Side-chain changes in a minibinder against an actinomycete ATP synthase subunit b/b

A binder at this site has to cover exposed tryptophan, leucine and alanine side chains while accommodating the charged, mostly acidic residues around them. The surface is largely helical and belongs to the membrane subunit b/b of an F0F1-type ATP synthase from Actinomycetes, of which the sequence used may be one domain. All structures and binding outcomes here are computed, and none rests on an affinity measurement.

Target sequence: MVSNEPEAEVRAELRQVEEELAELRPQAAQLREQIGERWDAPADPADVATELTAVEEQDAIIASLEARREELLERLGQRGQSGDPGGT

Starting design: SEIEKILKKRLKRKVKFIMEEYIGGRPGFDDDVVEELQEEIFDLIDNMEFDIEEEEDETEEELLRRLRIKYLAKIIKVIKKKVKKIKKIAKLNQ

A model of the two together, with the target as the first chain:
């Protein structure tokens, strides 16, 4: 059986994805908090709109990484099968 | 236009996010108040006229981002004005 290379690559990618999430999630939470503080202050609406757009973009990246994380975990749960590593 | 349909949908999604994250749950902003405010803003978006002029070498994503920021800023100004009025009424009822 040659699933060790695919498993090792899956685990490496999973670790990288989890590291990215650990970095991005606090950044997104901090940005949301900063927007909340600015929301109650006299602030340029264009600046708030820019910040809200940045939050949405960051949330989209996080959601994509979370979906990839779940995909990788599912592949690890299929150990002992030569799964479709190319993502057919 | 297709761009206009996408822009309206994305703006409405952002308005819903604002209602959920920054407005709902505050004193005077129970579910009924928030829903009515959201519907007012959705009607505003539906009746907005969007100036959709592409810049040279601009991708669709870059265009939508630029337009979203431009029009969301206008929407935020309206939302803040309406929220301030609701807060004032809620304070008077305490």
């Amino acid at each position: 059986m040659v699933s060790n290379e695919p498993e090792a690559e899956v685990r490496a990618e999973l670790r990288q994805v989890e590291e990215e999430l650990a970095e991005l999630r606090p950044q997104a939470a901090q940005l949301r908090e900063q927007i909340g503080e600015r929301w109650d202050a006299p602030a340029d609406p264009a600046d708030v709109a820019t910040e809200l757009t940045a939050v949405e973009e960051q949330d989209a990246i996080i959601a994509s990484l979370e979906a990839r994380r779940e995909e990788l975990l599912e592949r690890l749960g299929q150990r002992g099968q030569s799964g479709d590593p190319g993502g057919t | 236009s297709e761009i206009e349909k996408i822009l309206k949908k994305r703006l409405k999604r952002k308005v819903k996010f604002i209602m959920e994250e920054y407005i709902g749950g505050r004193p005077g902003f129970d579910d009924d108040v928030v829903e009515e405010l959201q519907e007012e803003i959705f009607d505003l978006i539906d009746n907005m006229e969007f100036d959709i002029e592409e810049e040279e070498d601009e991708t669709e994503e870059e265009l939508l981002r630029r337009l979203r920021i431009k029009y969301l800023a206008k929407i935020i100004k309206v939302i803040k004005k309406k929220v301030k009025k609701i807060k004032k009424i809620a304070k008077l009822n305490q």

The 94-residue binder meets the target mainly through its first and third helices. Each round modifies the best design so far and is compared with it. Residues belong to the binder unless assigned to the target.

Round 1. The changes are Tyr22→Ile/Arg65→Asn/Arg68→Asn. Tyr22 hydrogen-bonds to the backbone of target Arg32 and lies against target Ile35, Gly36 and Trp39, while Arg65 and Arg68 form salt bridges with target Glu57 and Glu56, respectively. The variant is a better predicted binder and is carried forward. Ile22 retains target Ile35 and Trp39, Asn65 makes no lasting contact, and Asn68 hydrogen-bonds to target Thr53. The new bond may help, but this round cannot separate the three changes.

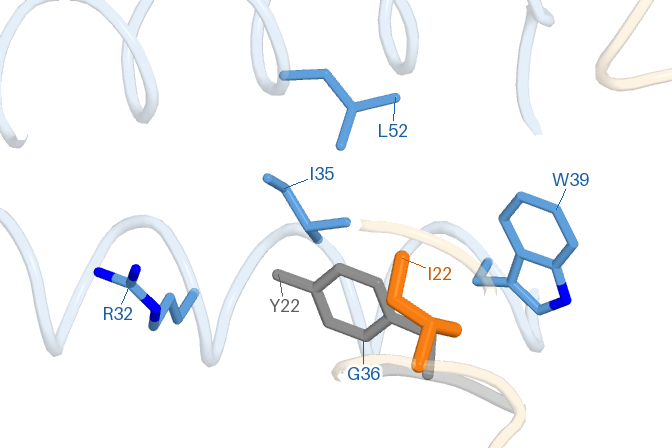
Tyr22→Ile beside target Arg32, Ile35, Gly36 and Trp39, with the old side chain gray, the new one orange and target residues blue. Each close-up shows one of several predicted models, with close polar atoms joined by dashes; the text counts only contacts that most of the models share.

Round 2. Phe17→Tyr/Ala73→Asp alters a ring resting on target Arg32, Leu52 and Val55 and a methyl group against target Pro45 and Ala46. Predicted binding is reduced. Tyr17 keeps only target Leu52, and Asp73 sits near target Asp44. Lost packing, charge repulsion or both could be responsible.

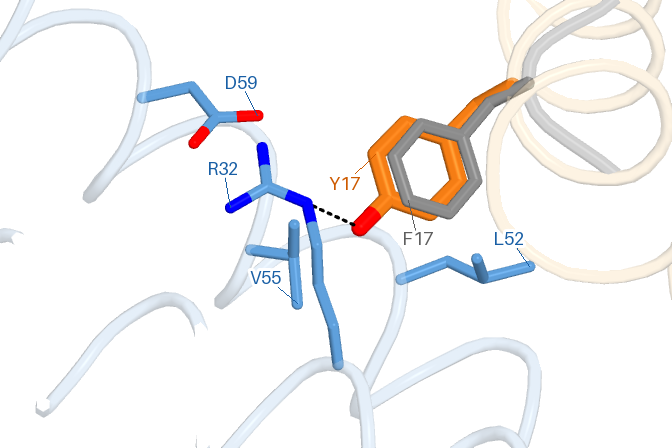
Phe17→Tyr with target Arg32, Leu52 and Val55.

Round 3. Ile22→Tyr/Asn65→Arg restores two starting residues, where Ile22 touches target Ile35 and Trp39 and Asn65 has no steady partner. The design is predicted to bind more tightly and becomes the best so far. Tyr22 recovers its backbone hydrogen bond, and Arg65 regains its salt bridge with target Glu57. Only Arg68→Asn now differs from the start, so that change is favorable alone, perhaps because a short amide suits target Thr53.

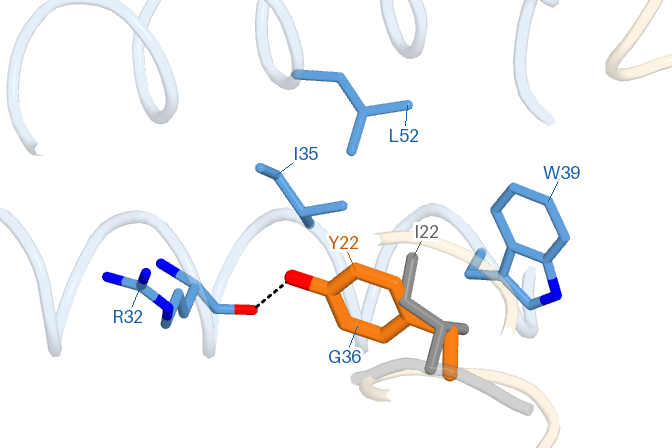
Ile22→Tyr with target Arg32, Ile35, Gly36 and Trp39.

Round 4. In Lys14→Met/Phe17→Tyr/Ile69→Leu, the outgoing lysine pairs with target Glu56, the phenylalanine covers target Arg32, Leu52 and Val55, and the isoleucine meets target Thr50 and Thr53. A large predicted loss follows. Met14 lies against target Leu52 and Glu56 without a salt bridge, and Leu69 keeps both threonines. Tyr17 hydrogen-bonds to target Arg32 but again loses Val55. Leu72 also leaves target Leu52, so disturbed nonpolar packing may contribute.

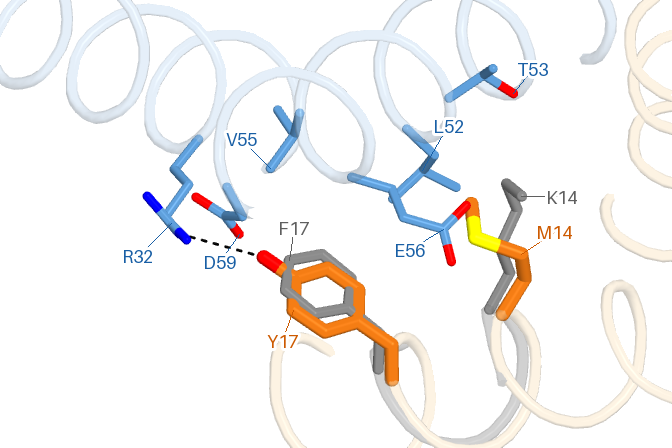
Phe17→Tyr and Lys14→Met with target Arg32, Leu52, Val55 and Glu56.

Round 5. Tyr22→Phe/Ile69→Val removes the hydroxyl from the residue bonded to the backbone of target Arg32 and shortens the side chain on target Thr50 and Thr53. This is a much poorer predicted binder. Phe22 loses the hydrogen bond and target Trp39, while Val69 only grazes the surface. Either small deletion could loosen the fit.

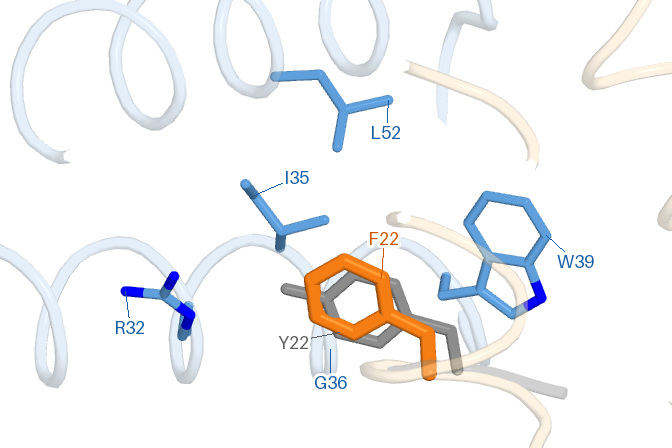
Tyr22→Phe with target Arg32, Ile35, Gly36, Trp39 and Leu52.

Round 6. Arg65→His/Ile69→Leu/Ala73→Asp affects three third-helix residues that contact target Glu57, Thr50/Thr53 and Pro45/Ala46, respectively. Together they are predicted to weaken binding greatly. His65 forms no salt bridge, and Leu69 shifts to target Ala49. Asp73 hydrogen-bonds to the backbone of target Ala46 but again approaches target Asp44. Less favorable electrostatics on this acidic face is a likely contributor.

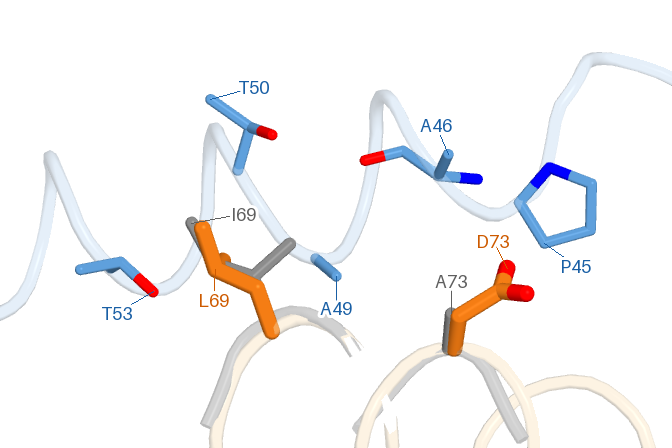
Ala73→Asp and Ile69→Leu with target Pro45, Ala46, Ala49, Thr50 and Thr53.

Round 7. Lys14→Ile replaces a side chain that touches target Thr53 and forms a salt bridge with target Glu56. Predicted binding is improved, and the change is kept. Ile14 rests against target Glu56, and Arg10, one helical turn away, now bridges to both target Glu56 and Glu57. Removing the lysine appears to let the arginine reach two carboxylates.

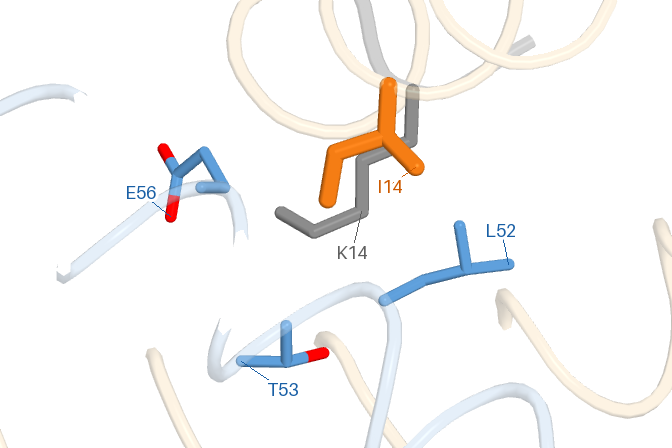
Lys14→Ile with target Leu52, Thr53 and Glu56.

Round 8. Phe17→Ile/Asp30→Ser/Ile75→Val changes the ring on target Arg32, Leu52 and Val55, plus two residues with no steady target contact. Predicted binding is essentially unchanged, and the variant is not adopted. Ile17 makes only glancing contacts, but Glu21 gains a salt bridge with target Arg32 that may compensate.

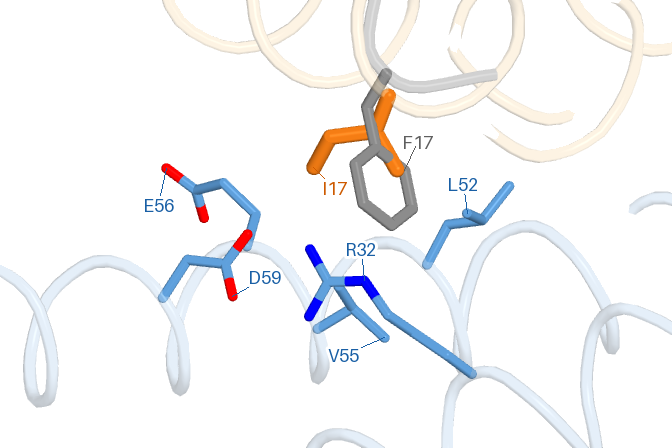
Phe17→Ile with target Arg32, Leu52, Val55 and Asp59.

Round 9. Arg10→Phe removes the charge paired with target Glu56 and Glu57. The design is predicted to bind more weakly. Phe10 finds no stable partner. This single change supports the inference that the arginine's salt bridges matter, since a neutral ring cannot replace them.

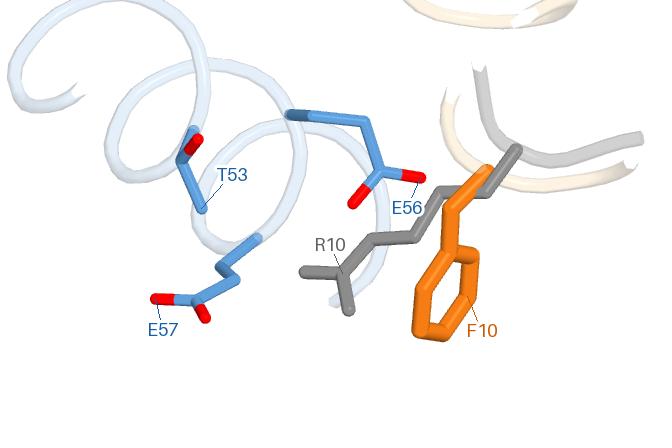
Arg10→Phe with target Thr53, Glu56 and Glu57.

Round 10. Asn68→Val exchanges the amide hydrogen-bonded to target Thr53 for a nonpolar branch. Predicted binding is about the same, and Asn68 stays. Val68 makes nonpolar contact with the same threonine, which offers both a methyl and a hydroxyl. The benefit of replacing Arg68 may therefore owe more to a compact side chain than to the hydrogen bond.

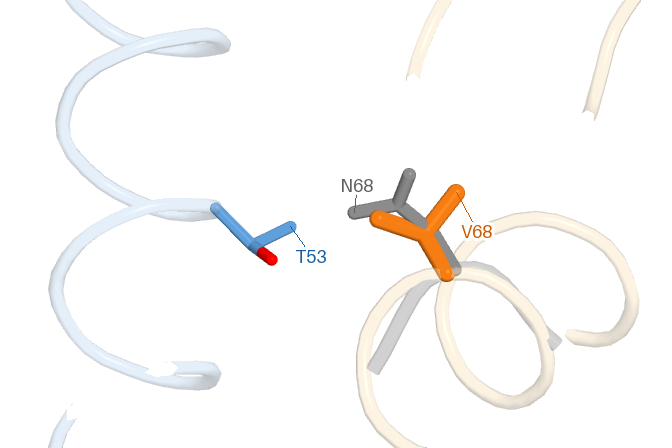
Asn68→Val with target Thr53.

Round 11. The changes are Ile14→Lys/Ile69→Tyr/Ile76→Val. Ile14 touches target Glu56, Ile69 target Thr50 and Thr53, and Ile76 target Trp39, Val48, Ala49 and Leu52. Predicted binding is sharply reduced. Lys14 reclaims target Glu56 as Arg10 loses both salt bridges, consistent with competition between them. Tyr69 hydrogen-bonds to target Thr50 but leaves Thr53, and Val76 no longer reaches target Ala49 or Leu52, which may add to the loss.

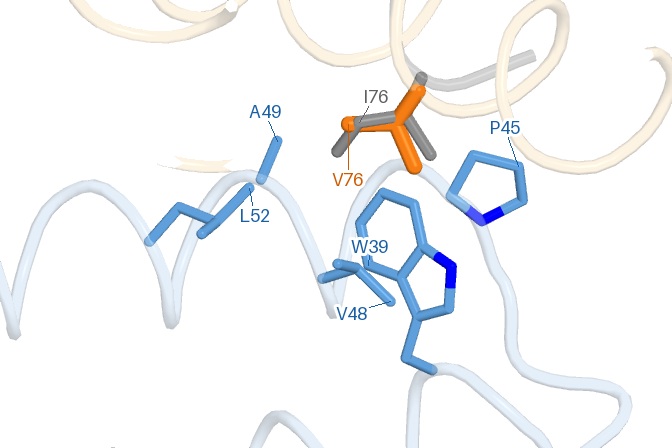
Ile76→Val with target Trp39, Pro45, Val48, Ala49 and Leu52.

Round 12. Phe17→Ile/Asp30→Ser/Leu92→Ala combines removal of the ring on target Arg32, Leu52 and Val55 with two changes outside the interface. There is no clear predicted gain or loss, and none is retained. As in round 8, Glu21 pairs with target Arg32, possibly offsetting the looser fit of Ile17.

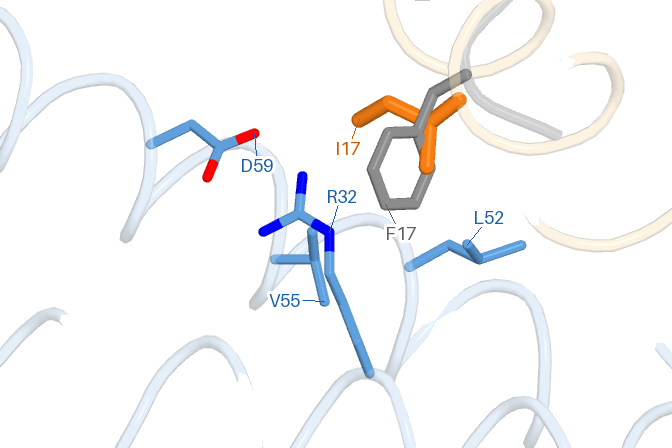
Phe17→Ile with target Arg32, Leu52, Val55 and Asp59.

Round 13. Glu53→Asp/Asn68→Val involves a binder loop residue without steady target contact and the amide bonded to target Thr53. The variant is a comparable predicted binder and is set aside. Asp53 remains unengaged, and Val68 again appears to substitute packing for the hydrogen bond.

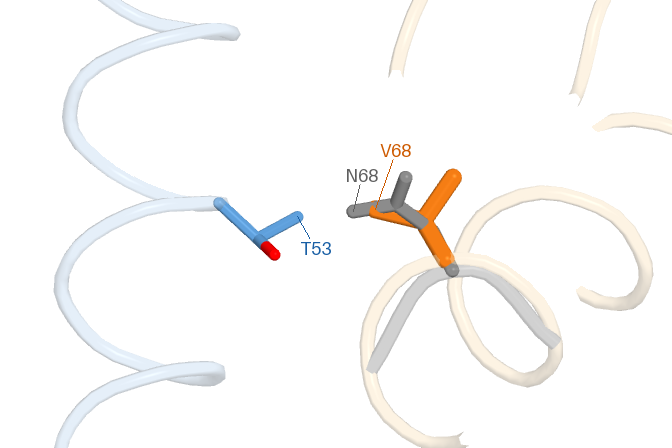
Asn68→Val with target Thr53.

Round 14. Arg10→His/Glu21→Val replaces the partner of target Glu56 and Glu57 and a residue that only brushes target Arg32. The result is a large predicted loss. His10, shorter and mostly uncharged, scarcely reaches target Glu56, and Val21 has no lasting contact. The missing salt bridges probably contribute, although the share due to Val21 is unknown.

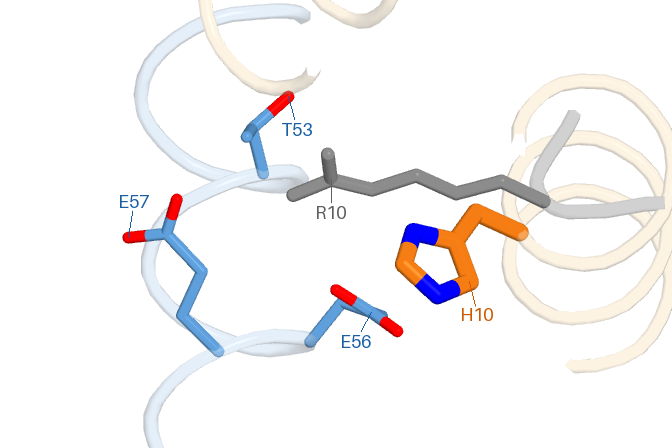
Arg10→His with target Thr53, Glu56 and Glu57.

Round 15. Ile14→Thr/Arg65→Met changes the residues against target Glu56 and Glu57, respectively. The pair is predicted to weaken binding. Thr14 hydrogen-bonds to target Glu56, while Arg10 loses both salt bridges. Met65 touches target Thr53 but cannot pair with Glu57. One hydrogen bond is probably poor compensation for three ion pairs.

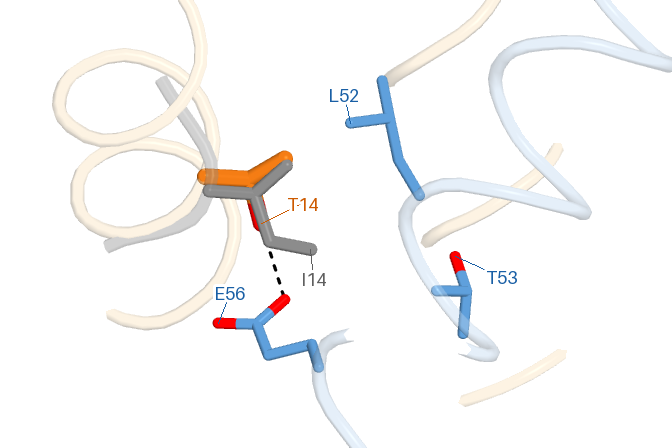
Ile14→Thr with target Leu52, Thr53 and Glu56.

Round 16. In Phe17→Ile/Lys85→Glu, the phenylalanine contacts target Arg32, Leu52 and Val55, and the lysine has no steady partner. Predicted binding is little altered, so the best design so far stands. Glu85 stays off the target, and the salt bridge from Glu21 to target Arg32 again may balance the sparse contacts of Ile17.

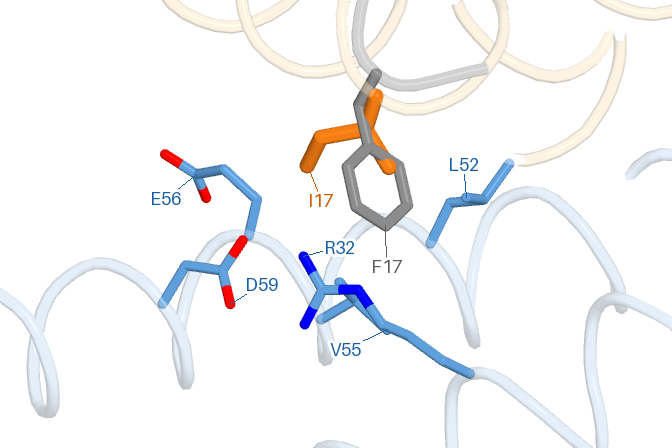
Phe17→Ile with target Arg32, Leu52, Val55 and Asp59.

Round 17. Arg13→Ala/Ile69→Thr/Ile79→Val alters a salt bridge to target Glu56, packing on target Thr50 and Thr53, and a contact with target Trp39. This design is a poorer predicted binder. Ala13 loses contact, whereas Thr69 hydrogen-bonds to target Thr53 and Val79 still meets the tryptophan. The lost ion pair or the added polarity at position 69 could account for the result.

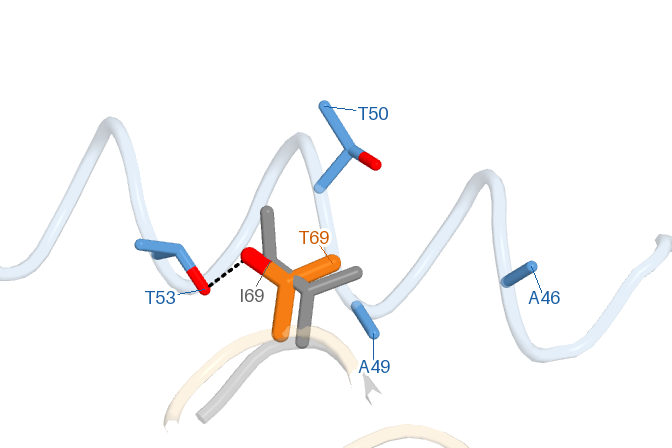
Ile69→Thr with target Ala46, Ala49, Thr50 and Thr53.

Round 18. Ala90→Tyr enlarges a residue near the binder's C terminus that has no steady target contact. Predicted binding is effectively unchanged, and the change is not kept. Tyr90 appears too distant for its ring to contribute.

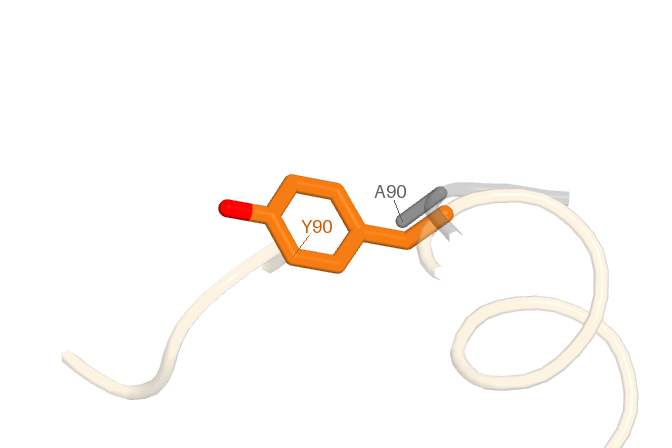
Ala90→Tyr, with no target residue close enough to be drawn.

The best design overall comes from round 7 and differs from the start by Lys14→Ile/Arg68→Asn. It is a far better predicted binder, and its interface is modelled with confidence.

Final design: SEIEKILKKRLKRIVKFIMEEYIGGRPGFDDDVVEELQEEIFDLIDNMEFDIEEEEDETEEELLRRLNIKYLAKIIKVIKKKVKKIKKIAKLNQ

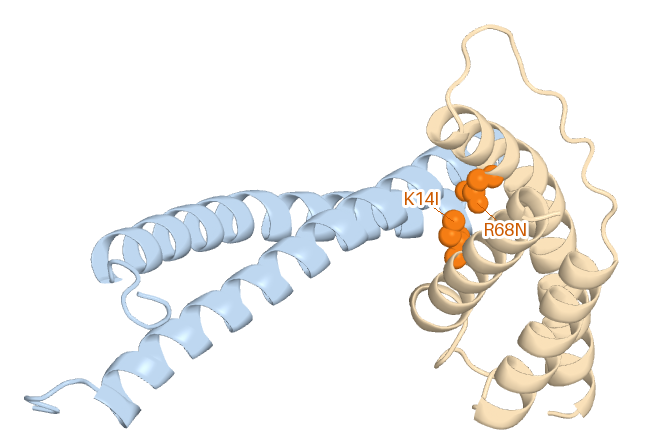
The final complex, with the target pale blue, the binder pale orange and the side chains that differ from the start as orange spheres.

The predictions favor a nonpolar center bordered by well-placed positive charges. Ile18, Ile23, Leu72, Ile76 and Ile79 cover the patch around target Trp39 and Leu52, while Tyr22 and Lys80 add hydrogen bonds to the target backbone. Arg10, Arg13 and Arg65 pair with target Glu56 and Glu57, and Arg26 with target Asp40. More charge is not always better: position 14 does best with isoleucine, which apparently leaves Glu56 accessible to Arg10, and position 68 with a compact asparagine or valine. Position 17 accepts phenylalanine or isoleucine.

The predictions argue against giving up Arg10. They also caution against tyrosine at 17, aspartate at 73 near target Asp44, and any of the tested replacements for Ile69, although these appear only in combination with other changes. The substitutions tried away from the interface bring no evident predicted gain.